Nanobody variants against bacterial 2,3-diphosphoglycerate-dependent phosphoglycerate mutase

Target: MSKLFIMRHAESEANQKNLLAGHQDFPLSAKGIADAESLAQLFLQNHAPPIAYCSPLVRALQTARPFVIPRPVPLIIDRRLIEQDIGIFAGKSYEDVEGDPLYEKDRTKRWDWLPPQGESYRMIAVRLTSFFKSLPADGPDCLVITHAVTMRVMSGLLNNTLPEYPSSIPKNGEIWEVDFHGLENIPSIKSLQFDSFAYMNSRA

Starting nanobody, the first incumbent (both chains numbered sequentially): QVQLVESGGGLVQPGGRLRLSCAASGFTSRINRMQWYRQSPGTERELVAAILLAVDDTDYGDSVKGRFTISRDNAKTTVYLEMNSLKPEDTATYYCSARTRRGRYWGRGTQVTVSS

Co-folded model of the target and the binder:
């Protein structure tokens, strides 16, 4: 059994502005940088995965830095972990896309929906299947830093519920602990909780 | 009631071909993965082929790679095992299996005999 710690990047500038980022390379916000540092400090008190995999997008790389640099451990950049390519909708606000007839608002139809110039959830599931198959079932514990839609599809893949719309929605910085035994087995998945002392949760 | 019904087994000469079918019926939960296993007398049941239905991702046992192909119909209620270049070592009872979120289900098996 390997423990996978699958993490959504911390708050990006796109998140802060309610923009759909996709493959546009928005960096972390100032709050996102601070949150990533606090989360790494808390995470590393109890967990020490000897290797990390990361999306190539800058917001994921910036999130990864405080988790890998202090110890140091290998950080492997893997394009299969990239966010959904939302094509022509990248950089637009939710308000801008709400009235666009090409934008699929019905989440239950997203499996095969192809944003113009983008990718569908099915395409994401294919590249994630390749990623998980590349991990040995009894390999080392891993940290995996990725994105919201990618993690949503991961949950459907790991729970063997695809093509049903995956209901799990990770928050920025959320880390899932997965007891991984290969894709043949349904793992336990839990969201890691940190002490309410966490500075990032002190604002109302 | 849940059923998995295998068909297509039989006697075939070495080097020959067979196509097995497994029809699924009565499932109230989505079938997420279908598999073929085989078992010879005195041996453990071994994985032959598997397909993850959402993305059509396939896997094969080492002894059958390149000779066997798993596929499914568009309705995802029937899977096939195309067996080529059959060898006497492929002689076994072949079982269909389906996984849902509620568990694993087995068919009753179909006999394949490869003999001169």
């Amino acid at each position: 059994m390997s423990k996978l710690f699958i993490m959504r990047h911390a708050e990006s500038e796109a998140n802060q502005k309610n923009l759909l980022a996709g493959h546009q390379d928005f960096p972390l916000s100032a709050k996102g940088i601070a949150d990533a540092e606090s989360l790494a400090q808390l995470f590393l008190q109890n967990h020490a995965p000897p290797i990390a995999y990361c999306s190539p997008l800058v917001r994921a790389l910036q999130t990864a830095r405080p988790f890998v640099i202090p110890r140091p451990v290998p950080l492997i950049i893997d394009r299969r972990l990239i966010e959904q390519d939302i094509g022509i909708f990248a950089g637009k606000s939710y308000e801008d896309v709400e009235g666009d007839p090409l934008y699929e608002k019905d989440r239950t139809k997203r499996w095969d929906w192809l944003p113009p110039q983008g990718e569908s959830y099915r395409m994401i599931a294919v590249r994630l299947t390749s990623f998980f198959k590349s991990l040995p079932a009894d390999g080392p514990d891993c940290l995996v830093i990725t994105h919201a839609v990618t993690m949503r599809v991961m949950s459907g893949l790991l729970n063997n519920t695809l093509p049903e719309y995956p209901s799990s929605i990770p928050k920025n910085g959320e880390i899932w602990e997965v007891d991984f035994h290969g894709l043949e087995n349904i793992p336990s998945i839990k969201s890691l909780q940190f002490d309410s002392f966490a500075y990032m949760n002190s604002r109302a | 009631q849940v059923q998995l019904v295998e068909s297509g087994g039989g006697l075939v000469q070495p080097g020959g071909r067979l196509r097995l079918s497994c029809a699924a019926s009565g499932f109230t939960s989505r079938i997420n993965r279908m598999q073929w296993y085989r078992q010879s007398p005195g041996t453990e049941r071994e994985l032959v082929a598997a397909i993850l239905l959402a993305v059509d991702d396939t896997d094969y046992g080492d002894s059958v790679k390149g000779r066997f192909t798993i596929s499914r119909d568009n309705a995802k209620t029937t899977v096939y095992l195309e067996m080529n270049s059959l060898k006497p070592e492929d002689t076994a009872t072949y079982y269909c299996s389906a996984r849902t979120r509620r568990g694993r289900y087995w068919g009753r098996g179909t006999q394949v005999t490869v003999s001169s």

All structures and binding outcomes here were computed predictions, and none was measured.

1. Binder aspartate 57 to glycine (CDR2) and arginine 101 to lysine (CDR3) made the modelled interaction much weaker. Asp57 had rested against target Thr129 and formed a salt bridge with Lys133, while Arg101 paired with target Glu164. Glycine removed a charge and lysine shortened the reach of another, but the variant could not be placed reliably and neither replacement could be singled out.

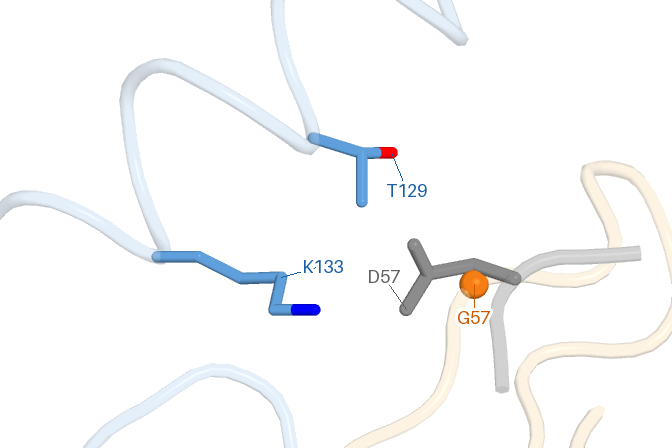
Aspartate 57 to glycine near target Thr129 and Lys133, with the old side chain gray, the new orange and target residues blue. In every panel, a dashed line is a polar contact in that particular model; some don't hold up in repeat predictions, and the text doesn't count them.

2. With binder arginine 30 to serine in CDR1, the modelled interaction was about unchanged. Arg30 had touched target Pro163 and paired with Glu164, which the short serine only grazed. That salt bridge therefore seemed dispensable, but the incumbent stayed.

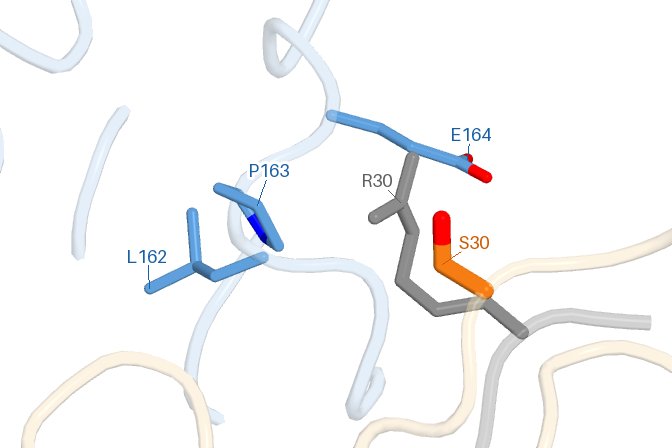
Arginine 30 to serine beside target Leu162, Pro163 and Glu164.

3. The predicted effect of binder threonine 58 to serine, in CDR2, was neutral. Thr58 had hardly reached target Lys133, whereas Ser58 hydrogen-bonded to it through the backbone. Binder Gln35 lost its hydrogen bond to target Glu184. The threonine methyl appeared to matter little, and the replacement was not kept.

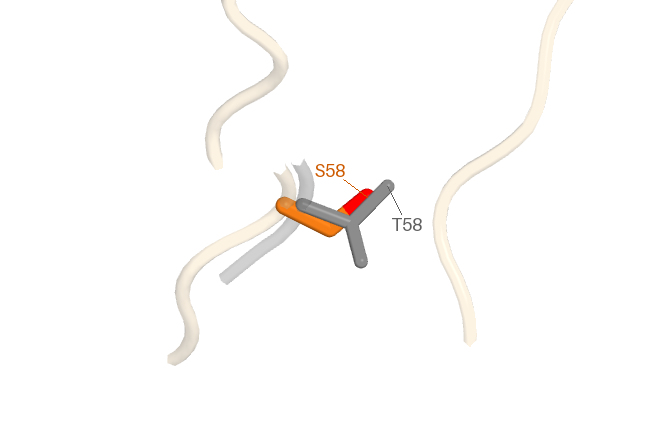
Threonine 58 to serine, with no target residue close enough to draw.

4. Binder arginine 33 to tyrosine in CDR1 left the modelled interface about as good as before. Arg33 had hydrogen-bonded to the backbone of target Leu183 and lain against Glu184. The aromatic ring leaned on both residues, perhaps making up for the lost bond. The incumbent was retained.

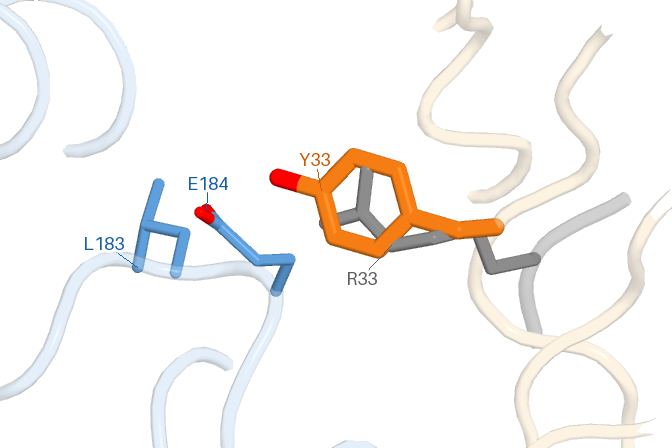
Arginine 33 to tyrosine beside target Leu183 and Glu184.

5. The modelled interface deteriorated sharply with binder valine 55 to alanine in CDR2. Val55 had sat against a hydrophobic patch made of target Trp111 and the helical residues Ala125 and Val126. No dependable binding arrangement emerged for the variant, probably because a lone methyl group could not cover that patch.

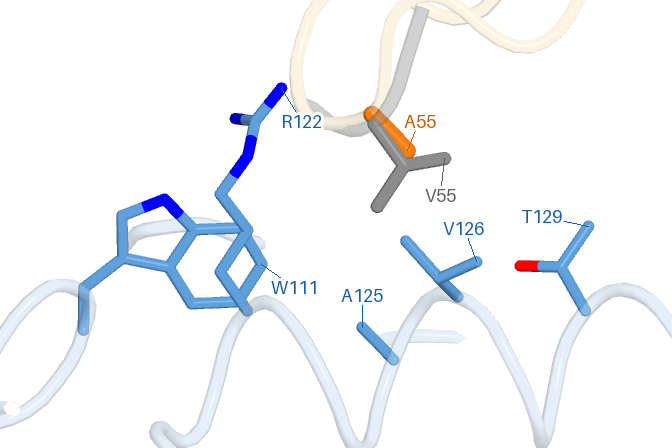
Valine 55 to alanine, overlaid on the incumbent's pose near target Trp111, Ala125 and Val126.

6. Binder asparagine 32 to glutamate (CDR1) together with arginine 101 to leucine (CDR3) had a strongly negative predicted effect. Asn32 had nestled against target Asn160 and hydrogen-bonded to its backbone. Glutamate lacks the amide's hydrogen-bond donor, and leucine cannot replace Arg101's salt bridge to target Glu164. Either loss could have mattered, and the variant's position remained uncertain.

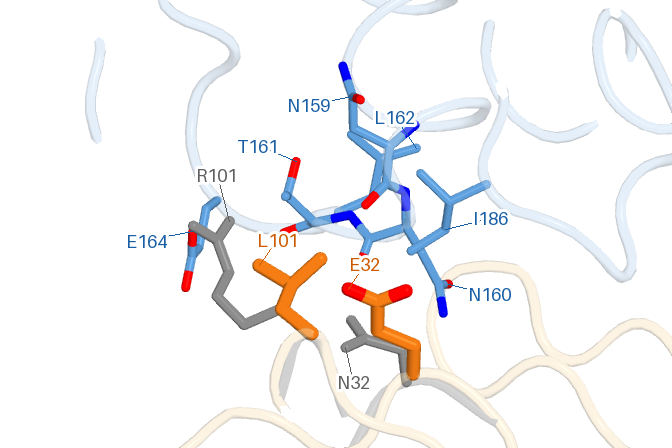
Asparagine 32 to glutamate and arginine 101 to leucine, overlaid on the incumbent's pose near target Asn160 and Glu164.

7. Combining binder asparagine 32 to glutamate with aspartate 59 to serine (CDR2) made the modelled interaction far weaker, with no trustworthy placement. Asp59 had formed a salt bridge with target Lys133 while lying near the like-charged Glu184, and serine could provide neither attraction nor repulsion of that kind. Suspicion fell on Glu32, shared with variant 6, although it was never tested alone.

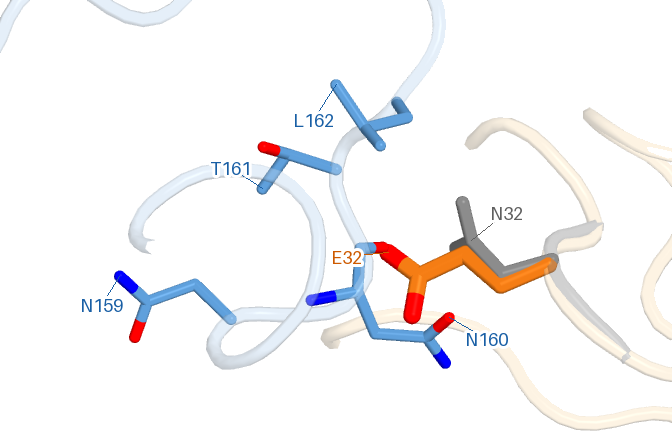
Asparagine 32 to glutamate, overlaid on the incumbent's pose near target Asn159, Asn160 and Leu162.

8. Binder valine 55 to isoleucine and threonine 58 to isoleucine, both in CDR2, produced no clear change in the modelled interaction. Ile55 kept valine's contacts with target Trp111, Ala125 and Val126 and also reached Thr129, while position 58 still only brushed Lys133. Elsewhere, binder Gln35 lost its hydrogen bond to target Glu184, and binder Asp57 fitted less closely against Lys133. The patch evidently had room for isoleucine, but the pair was not adopted.

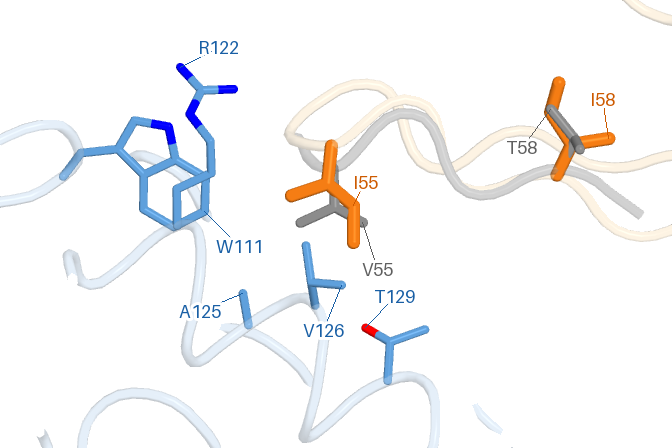
Valine 55 to isoleucine and threonine 58 to isoleucine, with target Trp111, Ala125, Val126 and Thr129.

9. For binder aspartate 57 to glutamate, the predicted effect was strongly negative. The charge was conserved, but the side chain beside target Thr129 and Lys133 grew by a methylene. The extra length may have fitted poorly in this incumbent, though the variant's placement was too uncertain to show it.

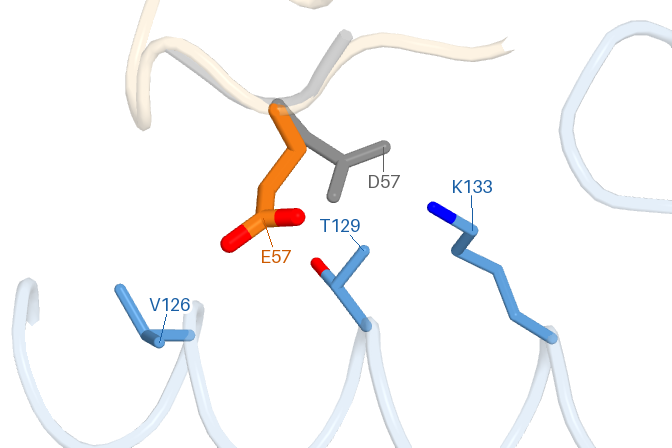
Aspartate 57 to glutamate beside target Val126, Thr129 and Lys133.

10. Binder arginine 99 to leucine in CDR3 made the modelled interaction stronger. Arg99 had hydrogen-bonded to the backbone of target Glu184. Leucine instead settled against target Asn160 and Ile186, and binder Arg104 took over the backbone bond. The salt bridges of binder Arg30 and Asp59 were lost, suggesting that nonpolar contact near Ile186 was worth more than those pairings. This variant became the incumbent.

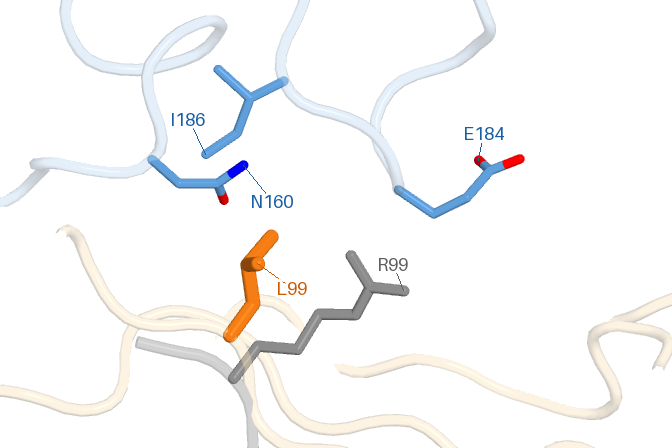
Arginine 99 to leucine among target Asn160, Glu184 and Ile186.

11. After binder aspartate 59 to glutamate, the modelled interface deteriorated. Asp59 had been resting against target Lys133. The longer glutamate gave up that contact and brought its negative charge near target Glu184, so repulsion was a plausible cause. Asp59 stayed.

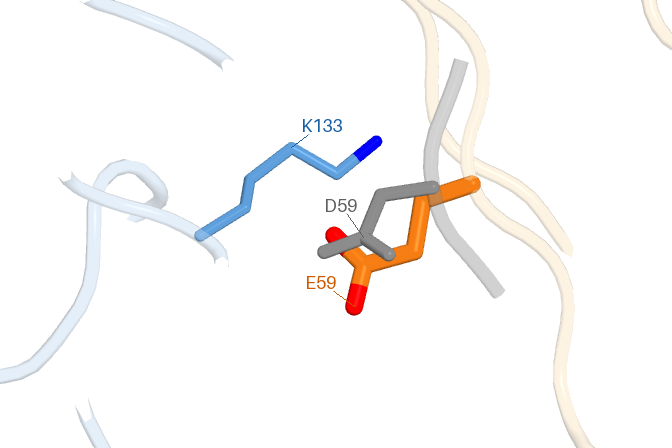
Aspartate 59 to glutamate near target Lys133.

12. Binder aspartate 57 to glutamate with glycine 103 to threonine (CDR3) improved the modelled interface. Glu57 stayed against target Thr129, without Asp57's salt bridge to Lys133, and neither residue at 103 touched the target steadily. The backbones of binder Thr100 and Arg101 gained hydrogen bonds to target Asn160, possibly because threonine restrained CDR3. Given variant 9, glutamate's effect seemed to depend on its surroundings, which now included Leu99 and Thr103. Neither replacement could be credited separately, and both were carried forward.

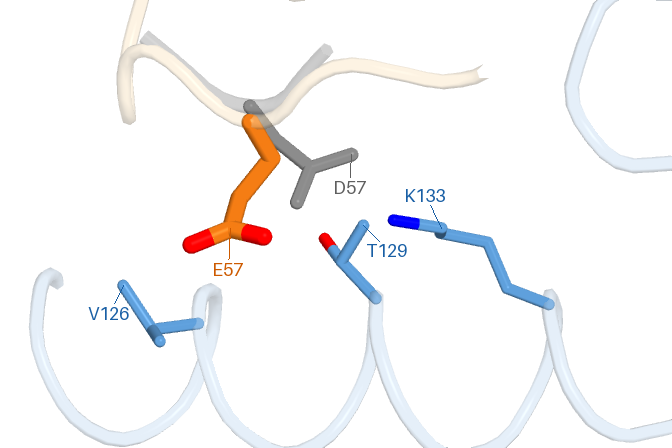
Aspartate 57 to glutamate with target Val126, Thr129 and Lys133.

13. The modelled interaction became much weaker with binder glutamate 57 to proline. Glu57 had lain against target Thr129, and the variant found no convincing fit. Proline removes both the charge and the backbone amide hydrogen, and its ring may have distorted CDR2 beside the target helix.

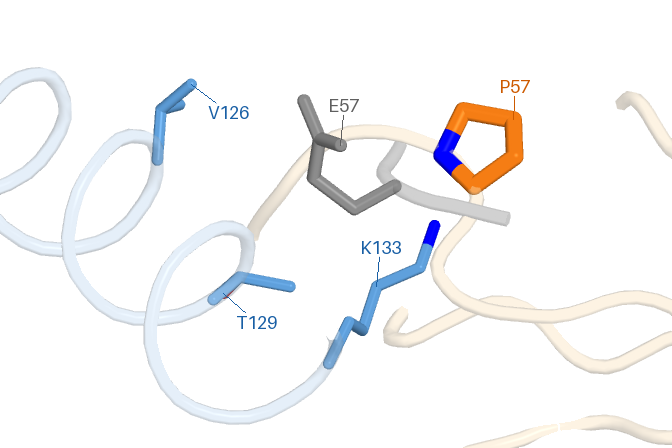
Glutamate 57 to proline near target Val126, Thr129 and Lys133.

14. Binder alanine 50 to lysine in CDR2 had a negative predicted effect. Lysine kept alanine's contact with target Glu184 and added a salt bridge to it. However, binder Leu47 in the framework and Arg104 lost their contacts with Glu184, and binder Asp59 left target Lys133, although binder Glu57 now paired with that lysine. The long side chain probably crowded a site better suited to alanine, which was retained.

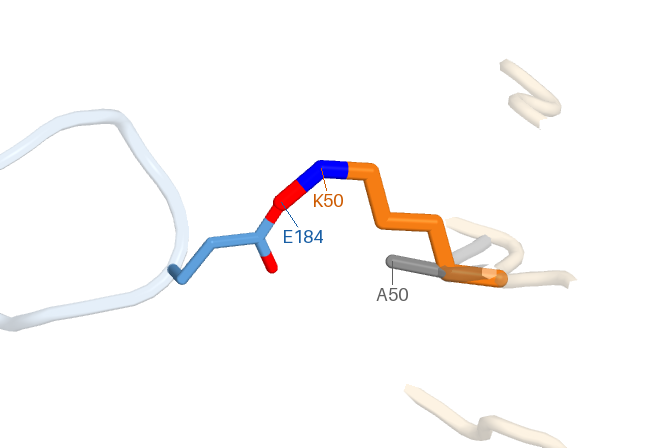
Alanine 50 to lysine beside target Glu184.

15. With binder alanine 54 to isoleucine and valine 55 to isoleucine, both in CDR2, the modelled interface improved greatly. Position 54 kept its contact with target Trp111 and its backbone hydrogen bond to Arg122, while trading Leu162 for Pro163. Ile55 covered target Trp111, Ala125 and Val126 as valine had. Binder Arg33 and Gln35 settled against target Leu183 and Glu184, respectively. Fuller hydrophobic coverage around Trp111 was a likely explanation. Variant 8 hinted that Ile54 mattered more, but it was never isolated. Both replacements entered the incumbent.

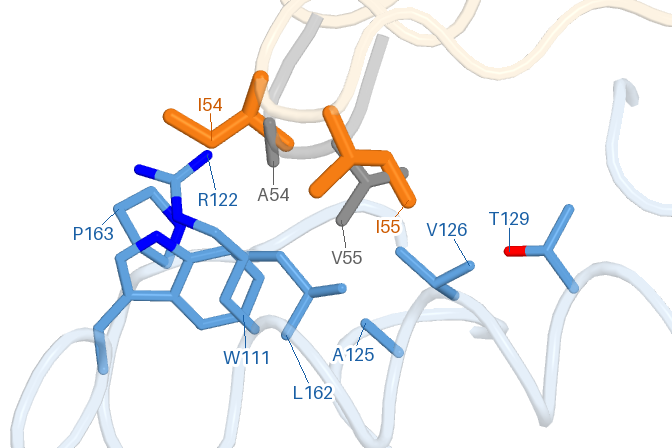
Alanine 54 to isoleucine and valine 55 to isoleucine, with target Trp111, Arg122, Ala125, Val126, Leu162 and Pro163.

16. Binder leucine 99 to asparagine weakened the modelled interaction severely, leaving the variant without a reliable placement. Leu99 had fitted against target Asn160 and Ile186. Asparagine is similar in size but polar, so this result and variant 10 both suggested a preference for nonpolar surface there.

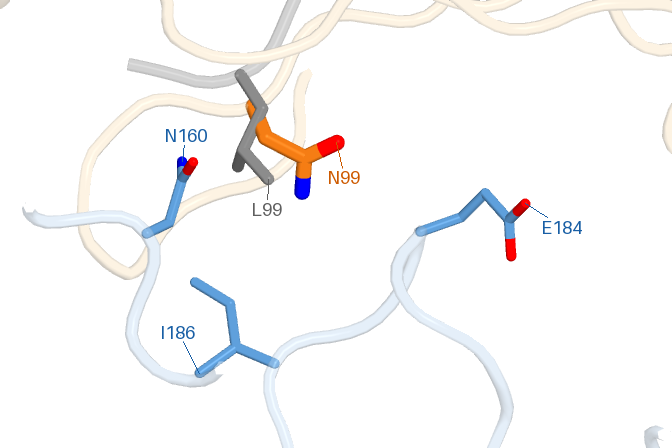
Leucine 99 to asparagine near target Asn160, Glu184 and Ile186.

17. Binder arginine 33 to tyrosine plus alanine 50 to lysine had a strongly negative predicted effect. In this incumbent, Arg33 hydrogen-bonded to target Asn160 and the Leu157 backbone, touched Leu183 and formed a salt bridge with Glu184. Tyrosine kept only a contact with Glu184. Lys50 again paired with Glu184, while binder Gln35 lost its close fit there and binder Leu99 left target Asn160. Arg33 may have become harder to replace since variant 4, but lysine had already been unfavorable alone, so their shares were unclear.

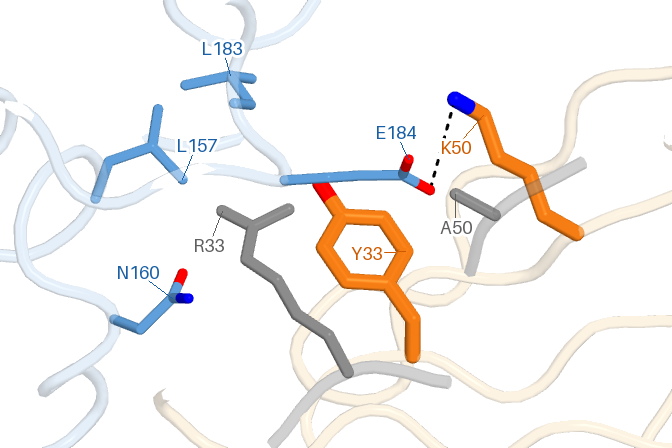
Arginine 33 to tyrosine and alanine 50 to lysine, with target Leu157, Asn160, Leu183 and Glu184.

The best design overall was variant 15, carrying Ile54, Ile55, Glu57, Leu99 and Thr103. Its interface was confidently modelled, and its predicted interaction was far stronger than that of the starting nanobody.

Best sequence: QVQLVESGGGLVQPGGRLRLSCAASGFTSRINRMQWYRQSPGTERELVAAILLIIDETDYGDSVKGRFTISRDNAKTTVYLEMNSLKPEDTATYYCSALTRRTRYWGRGTQVTVSS

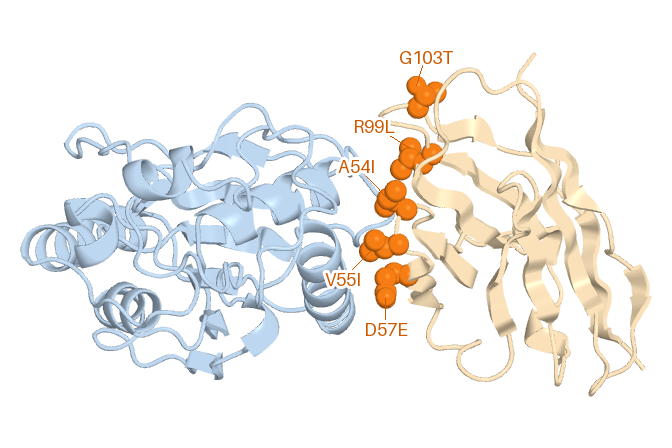
The whole final complex, with the target pale blue, the binder pale orange and side chains differing from the start as orange spheres.

For this target, the predictions favored nonpolar side chains at two sites: isoleucines at binder 54 and 55 over target Trp111, Ala125, Val126 and Pro163, and leucine at binder 99 against target Asn160 and Ile186. Polar contacts surrounded them. Binder Asn32, Arg33 and the backbone at 100 and 101 held target Asn160, while binder Arg33, Gln35 and Arg104 engaged target Glu184, with a small alanine at binder 50 leaving room. Binder Arg101 paired with target Glu164, though its importance was never isolated. An acidic residue at binder 57 suited target Lys133, forming a salt bridge in the best design, but the tolerated length depended on context. Binder positions 30 and 58 accepted serine in the starting design.

The predictions argued against alanine at binder 55, asparagine at 99, proline at 57, glutamate at 59 and lysine at 50. Glutamate at 32, glycine at 57 and replacements of Arg101 were disfavored only in combinations. Overall, well-fitted hydrophobic contact was favored over an extra salt bridge.